# Minibinder variants against Arabidopsis Cu-Zn superoxide dismutase 3

The target was superoxide dismutase [Cu-Zn] 3 from Arabidopsis thaliana.

Target sequence: MEAPRGNLRAVALIAGDNNVRGCLQFVQDISGTTHVTGKISGLSPGFHGFHIHSFGDTTNGCISTGPHFNPLNRVHGPPNEEERHAGDLGNILAGSNGVAEILIKDKHIPLSGQYSILGRAVVVHADPDDLGKGGHKLSKSTGNAGSRVGCGIIGLQSSADAKL

Starting binder sequence: MLEKRAEKIIRSFPDITDKELDEMVSYAKKAGPGYKKIVKLLKKVIKPIKEGNIEEAFKILDSQDDEKNLYYKQQVIAVFVYLYNKRKKNQ

Structure prediction before any mutation:
């Protein structure tokens, strides 16, 4: 199987209630690993569930983004186990100033092919993702991560930042 | 990219105080299931930093790039990012 050529790049502008705002960049490297970087502000301090959801549809705020992106029909789990949704990216950490800086990489969220996350949504939740291990009725579906406090549509980023 | 940003952040901590270490551990404990592995890795990384051997800390982190351990590495990095941004605000 041939690795993806060149770096594909995507962005998401995060918006939400209570002034949740952010900008995330997605860069898929030649090994097929996607690097997610950026910042989200306006979060309560602590850990927040962080997931790719199926639909880049913000017509009803973050609710319309639908369920976690799950093309292989698995149960919710941690990013480091095979039994996970493709969109299950675990938790991000907001500091006392309400800012989470994202520096993660993952092999399950490609920017090309049938499992591409382009046109889908990235969502940050109110509460920690229990990684499917919290023993709650929602642990195996959403990680009991609570409401969707911010989201953004994942769109292609221009490969050229400047004039030609 | 991610690796360069994380490296820059970690290099800013040759002088982590015991109070800062306690705070970082406190945050890591809130990560939910698997927090013990995060705390263990955090302490393994901080020890050589406090001894002035930051390159050993990077070797430890680089050994965690396999799929099973990558999540724990990323949570440790998130705790360093927290401290970095806290210090930057206080400057």
């Amino acid at each position: 199987m041939e690795a993806p050529r060149g770096n594909l790049r995507a962005v998401a502008l995060i918006a939400g209630d209570n002034n949740v705002r952010g900008c995330l960049q997605f860069v898929q490297d030649i090994s097929g690993t996607t690097h997610v970087t950026g910042k989200i502000s306006g979060l309560s301090p602590g850990f927040h569930g962080f997931h790719i959801h199926s639909f880049g549809d913000t017509t009803n705020g973050c609710i319309s983004t639908g369920p976690h992106f799950n093309p292989l029909n698995r149960v919710h789990g941690p990013p480091n186990e095979e039994e996970r949704h493709a969109g299950d990216l675990g938790n991000i950490l907001a500091g006392s100033n309400g800012v989470a800086e994202i520096l993660i990489k993952d092999k399950h969220i490609p920017l090309s092919g049938q499992y591409s996350i382009l046109g889908r949504a990235v969502v940050v939740h109110a509460d920690p993702d229990d990684l499917g291990k919290g023993g709650h009725k929602l642990s195996k579906s959403t990680g009991n991560a609570g409401s969707r406090v911010g989201c953004g549509i994942i769109g292609l980023q221009s490969s050229a930042d400047a004039k030609l | 990219m991610l690796e360069k940003r994380a490296e820059k952040i970690i290099r800013s901590f040759p002088d982590i105080t015991d109070k800062e270490l306690d705070e970082m551990v406190s945050y890591a404990k809130k990560a939910g299931p698997g927090y013990k592995k995060i705390v263990k890795l955090l302490k393994k990384v901080i020890k050589p930093i406090k001894e002035g051997n930051i390159e050993e800390a990077f070797k430890i982190l680089d050994s965690q790039d396999d799929e099973k351990n990558l999540y724990y590495k990323q949570q440790v990095i998130a705790v360093f990012v927290y401290l970095y941004n806290k210090r930057k605000k206080n400057q």

All structures and effects were computed by structure prediction, and none was measured in the laboratory.

## Helix 5 and the target's strands and loops

The first variant carried Gln75Glu in binder helix 5, where the glutamine formed a hydrogen bond with the backbone of target Asn91. Predicted affinity fell relative to the starting design, which remained the reference, meaning the best design so far. Glu75 only grazed target Phe47 and Asn91. Glutamate resembles glutamine in shape but lacks its amide hydrogen donor, which may explain the missing bond.

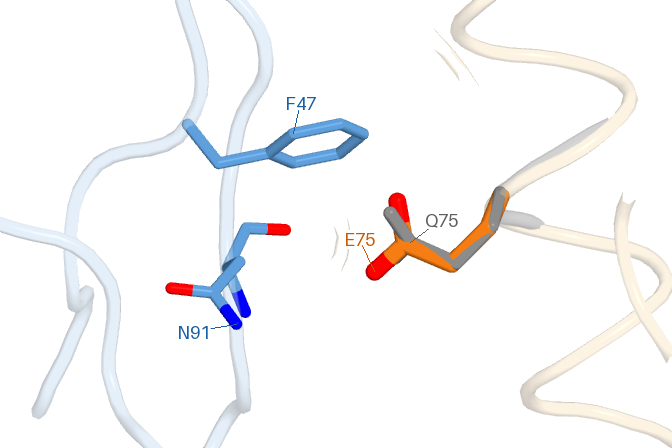
Gln75Glu beside target Phe47 and Asn91, with the old side chain in gray, the new one in orange and target residues in blue. These views use one predicted model apiece and draw its polar contacts as dashes; the discussion ignores those that don't recur across predictions.

Lys89Glu reversed a charge near the end of helix 5, where the lysine made only marginal contact with target Asn97. The mutation was predicted to stabilize the complex greatly, and this variant became the reference. Glu89 lay against Asn97 and formed a hydrogen bond with it, suggesting that a carboxylate suited the amide on this target loop. Elsewhere, binder Glu3 gained a hydrogen bond to target His35, while binder Leu2 lost contact with target Leu103.

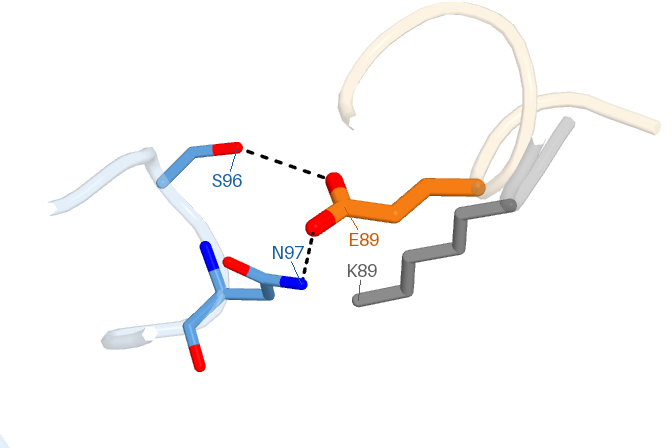
Lys89Glu with target Ser96 and Asn97.

Lys4Met and Tyr71Leu were introduced together. Lys4, in helix 1, had no persistent target partner, whereas Tyr71, in helix 5, rested against target Pro79, Asn80, Gly90 and Leu131 and was hydrogen-bonded to the backbone of target Asn91. The pair was predicted to be severely damaging and was dropped. The binder could not be placed reliably, so its new contacts were unknown. Loss of the tyrosine was the likelier cause, although this variant did not separate the mutations.

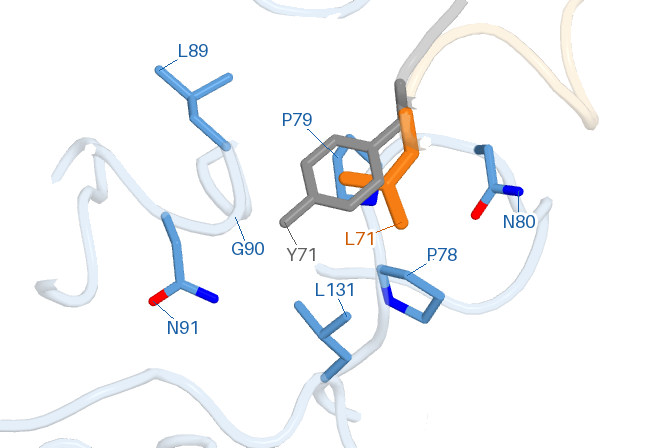
Tyr71Leu among target Pro78, Pro79, Asn80, Leu89, Gly90, Asn91 and Leu131.

Tyr71Met then replaced the same tyrosine on its own. It was predicted to destabilize the complex, and the reference stood. Met71 still reached target Pro79, Asn80 and Leu131, but lacked the Gly90 contact and the bond to Asn91. A flexible hydrophobic chain could apparently fill part of the site without reproducing the fit of the ring and its hydroxyl.

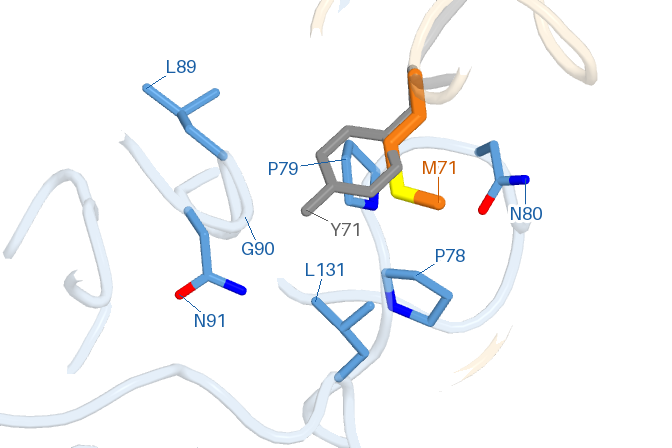
Tyr71Met with target Pro78, Pro79, Asn80, Leu89, Gly90, Asn91 and Leu131.

The next variant combined Tyr71Ala with Val81Leu, farther along helix 5, where the valine lay against target Glu101. Predicted affinity fell sharply, and neither mutation was kept. No dependable binding arrangement emerged. Alanine is probably too short to make the tyrosine's contacts, but the larger side chain at position 81 may also have contributed.

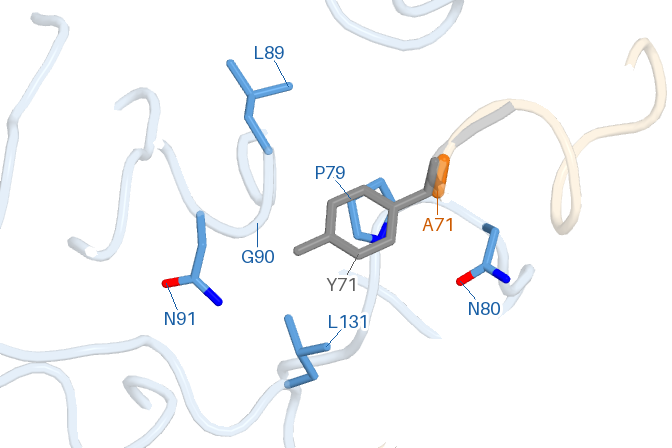
Tyr71Ala, with the variant superimposed on the earlier design's pose, near target Pro79, Asn80, Leu89, Gly90, Asn91 and Leu131.

## Helix 1 and the strand around target Leu103

Ala6Arg and Lys8Glu both altered helix 1. Ala6 only brushed target Leu103, and Lys8 made no lasting contact with the target. The combination was predicted to be advantageous, and both mutations joined Glu89 in the reference. Arg6 lay along target Leu103 and formed a hydrogen bond with its backbone, despite the nearby positive charge of target Lys105. Glu8 found no steady partner. Binder Leu2 gained contacts with target His35, Thr37 and Leu103, while binder Glu3 lost its bond to His35. The reach of arginine offered a plausible explanation, but its effect was not isolated from the charge reversal at position 8.

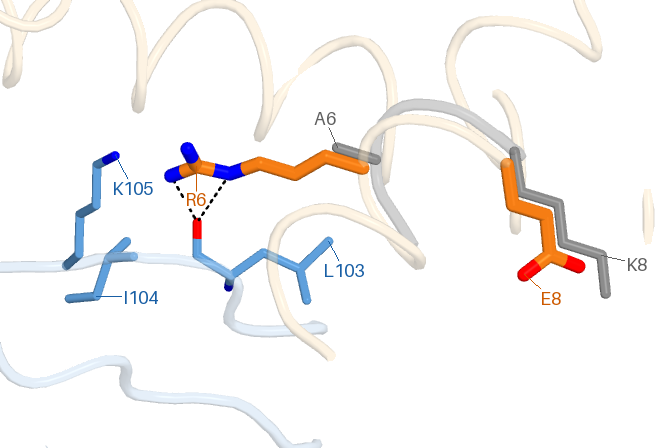
Ala6Arg and Lys8Glu, shown with target Leu103, Ile104 and Lys105.

## The Pro33 loop and the middle of helix 5

Pro33Thr was paired with Val81Phe. The proline, in a binder loop, touched target Asp130 and Lys133, and the valine touched target Glu101. Predicted affinity fell, leaving the reference unchanged. Thr33 kept the proline's partners, and Phe81 contacted target Glu101 and Leu103. Binder Tyr27 gained hydrogen bonds to the backbone of target Gly46 and Ala94, and binder Ala78 met target Leu93. Helix 1, however, lost contacts, including the bond from Arg6 to target Leu103. A bulky phenylalanine may have crowded that helix, or the loop may have loosened without proline.

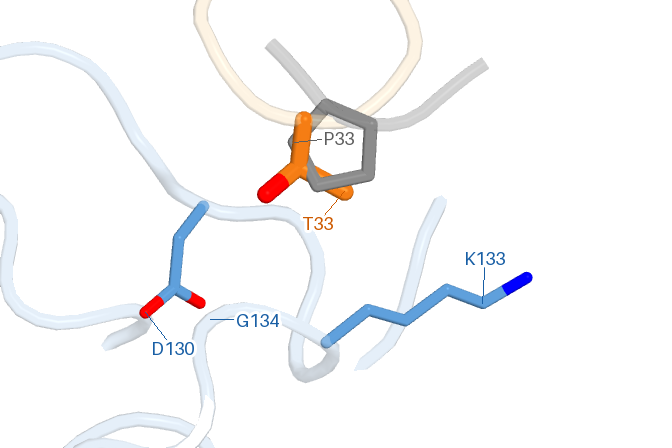
Pro33Thr beside target Asp130, Lys133 and Gly134.

Gln75Ser shortened a helix 5 residue that, in the current reference, only skimmed target Phe47 and Asn91. This mutation was predicted to be damaging and was not retained. Ser75 had no consistent target contact, and binder Tyr72 lost its hydrogen bond to target Asn80. Binder Tyr71 still bonded to target Asn91, but no longer through its backbone. Together with Gln75Glu, this suggested that both the length and the neutral amide of glutamine mattered.

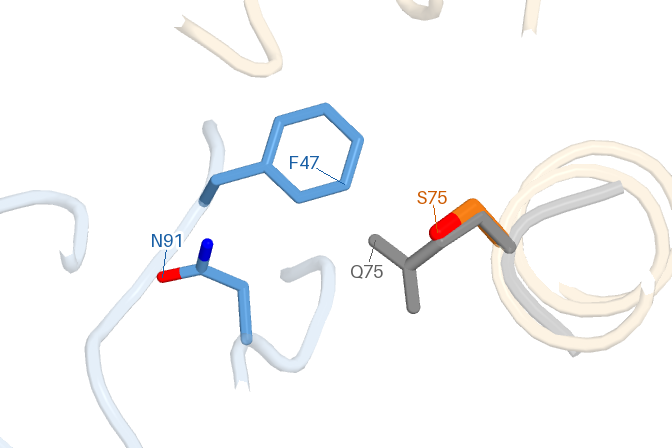
Gln75Ser with target Phe47 and Asn91.

Val81Glu was tested alone, replacing the valine that rested on target Glu101. It was predicted to destabilize the complex severely, and valine stayed. Glu81 still touched Glu101, bringing like charges together, and the binder shifted on the target. Binder Tyr27 gained contact with target Gly46, but binder Leu2 parted from target His35 and Ile104, and binder Glu3 lost its salt bridge to target Lys105. Charge repulsion probably drove the displacement.

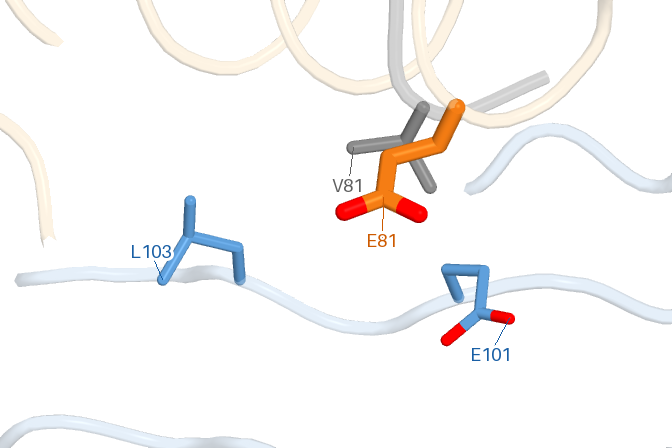
Val81Glu next to target Glu101 and Leu103.

## Helix 4 and target Lys105

Asp65Gln changed a helix 4 residue that formed a salt bridge with target Lys105. Predicted affinity fell steeply, so the reference was retained. Gln65 had no stable target partner. Binder Glu67 lost its contacts with target Lys107 and His108, and binder Arg6 no longer lay against target Leu103. The aspartate's charge may have anchored this region in a way that a neutral amide could not.

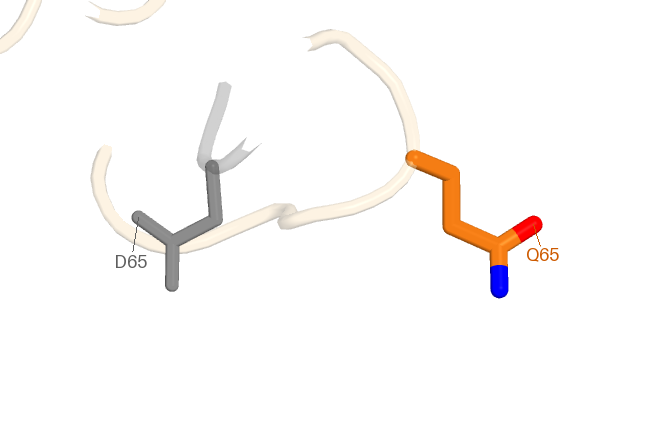
Asp65Gln, with the old binder superimposed on the new pose and no target residue near enough to be drawn.

Another variant replaced the same aspartate through Asp65Ser and added Asn85His in helix 5, where the asparagine was hydrogen-bonded to target Glu101. The pair was predicted to destabilize the complex and was set aside. His85 preserved the bond to Glu101, but Ser65 did not engage the target. Binder Glu67 again lost its partners, and binder Leu70 separated from target Lys105. Both replacements at position 65 were thus consistent with a need for the salt bridge, although the contacts did not clearly explain the smaller penalty here.

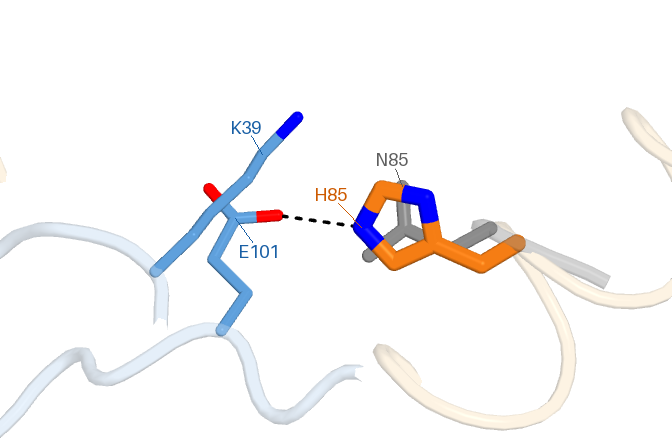
Asn85His with target Lys39 and Glu101.

## Helix 2 and target Phe47 and Leu93

Tyr27Ile exchanged an aromatic helix 2 residue, which leaned on target Leu93, for a branched aliphatic one. Predicted affinity rose, and the mutation was carried into the reference. Ile27 contacted both Phe47 and Leu93 of the target, and binder Ala78 and Tyr82 also settled against Leu93. The compact side chain probably let helices 2 and 5 fit more closely around this hydrophobic patch.

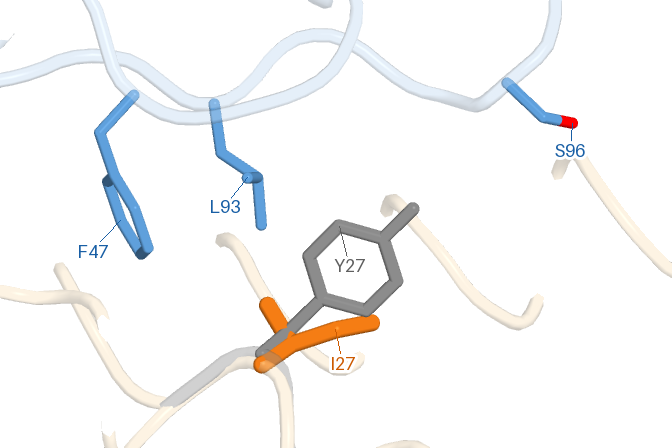
Tyr27Ile with target Phe47, Leu93 and Ser96.

One helical turn away, Lys30Thr replaced a lysine lying against target Phe47. It was predicted to be tolerated, with essentially no change, and the reference kept lysine. Thr30 scarcely reached Phe47, while binder Tyr71 and Tyr72 gained contacts with target Leu131 and Asn80, respectively. The lysine's contact may have contributed little, or these gains may have offset its loss.

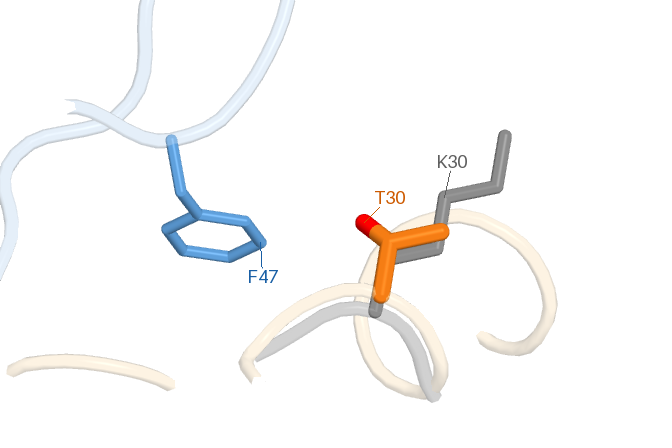
Lys30Thr beside target Phe47.

Ala31Gly was combined with Tyr71Arg. Ala31, in helix 2, touched target Phe47, while Tyr71 sat against target Pro79, Asn80 and Gly90 and bonded to the Asn91 backbone. The variant was predicted to be damaging and was not adopted. Gly31 made only faint contact with Phe47. Arg71 reached target Pro79, Asn80 and Leu131 but, like methionine, missed Gly90 and the backbone bond. Losses elsewhere included the salt bridge from binder Asp65 to target Lys105. An imperfect substitute for tyrosine, a helix made more flexible by glycine, or both could have been responsible.

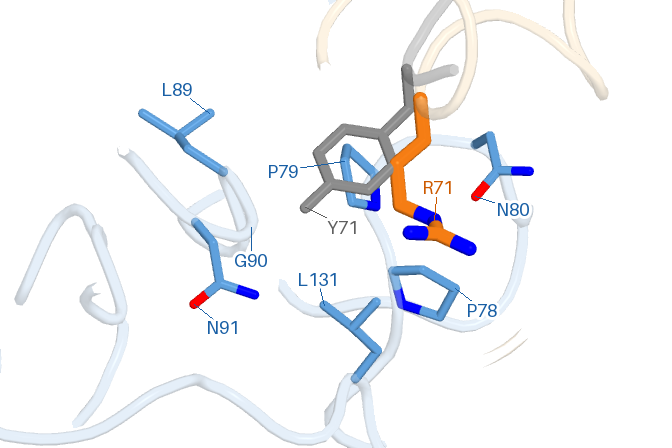
Tyr71Arg among target Pro78, Pro79, Asn80, Leu89, Gly90, Asn91 and Leu131.

Ile27Asn put a polar side chain of similar size in place of the isoleucine contacting target Phe47 and Leu93. Predicted affinity fell, and isoleucine was kept. Asn27 hardly met either residue, binder Ala78 lost contact with Leu93, and the salt bridge from binder Asp65 disappeared. An amide was presumably a poor match for this nonpolar surface.

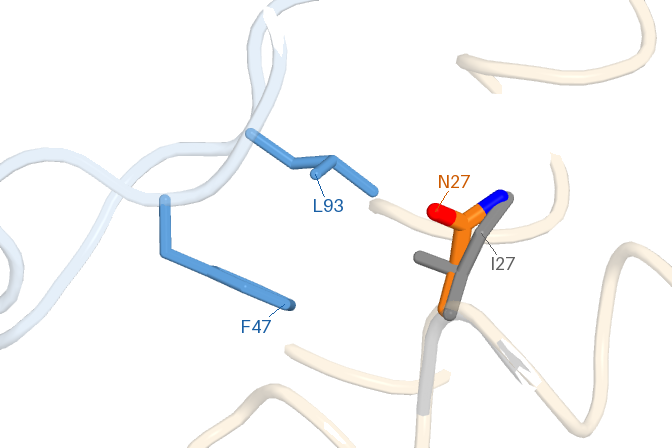
Ile27Asn with target Phe47 and Leu93.

## The whole interface

The best design carried Ala6Arg, Lys8Glu, Tyr27Ile and Lys89Glu. Its predicted affinity was far higher than that of the starting design, and its interface was modelled with confidence.

Final binder sequence: MLEKRREEIIRSFPDITDKELDEMVSIAKKAGPGYKKIVKLLKKVIKPIKEGNIEEAFKILDSQDDEKNLYYKQQVIAVFVYLYNKRKENQ

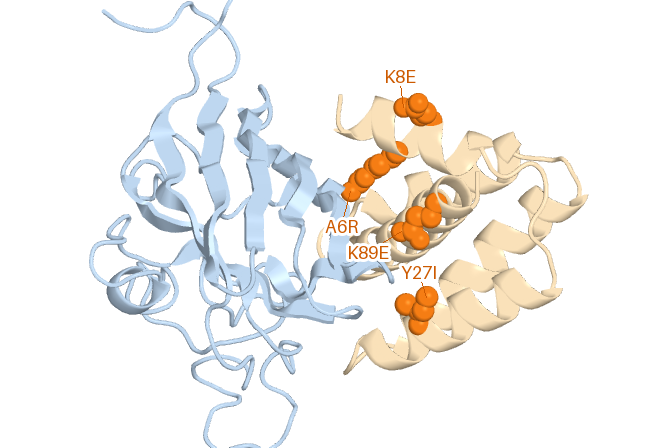
The final complex, with the target in pale blue, the binder in pale orange and side chains that differ from the start as orange spheres.

The predictions favored a binder with tyrosine at position 71 against target Pro79, Asn80, Gly90 and Asn91, aspartate at 65 opposite target Lys105, and glutamate at 89 beside target Asn97. They also favored a compact hydrophobic residue such as isoleucine at 27, over target Phe47 and Leu93, and glutamine at 75. Arginine at 6, reaching target Leu103, was supported only together with glutamate at 8, while position 30 accepted either lysine or threonine.

The predictions argued against an acidic residue at 81 next to target Glu101, loss of the negative charge at 65, asparagine at 27, glutamate or serine at 75, and replacement of Tyr71. Valine remained the best-supported choice at 81, although larger hydrophobic residues were tested there only alongside other mutations.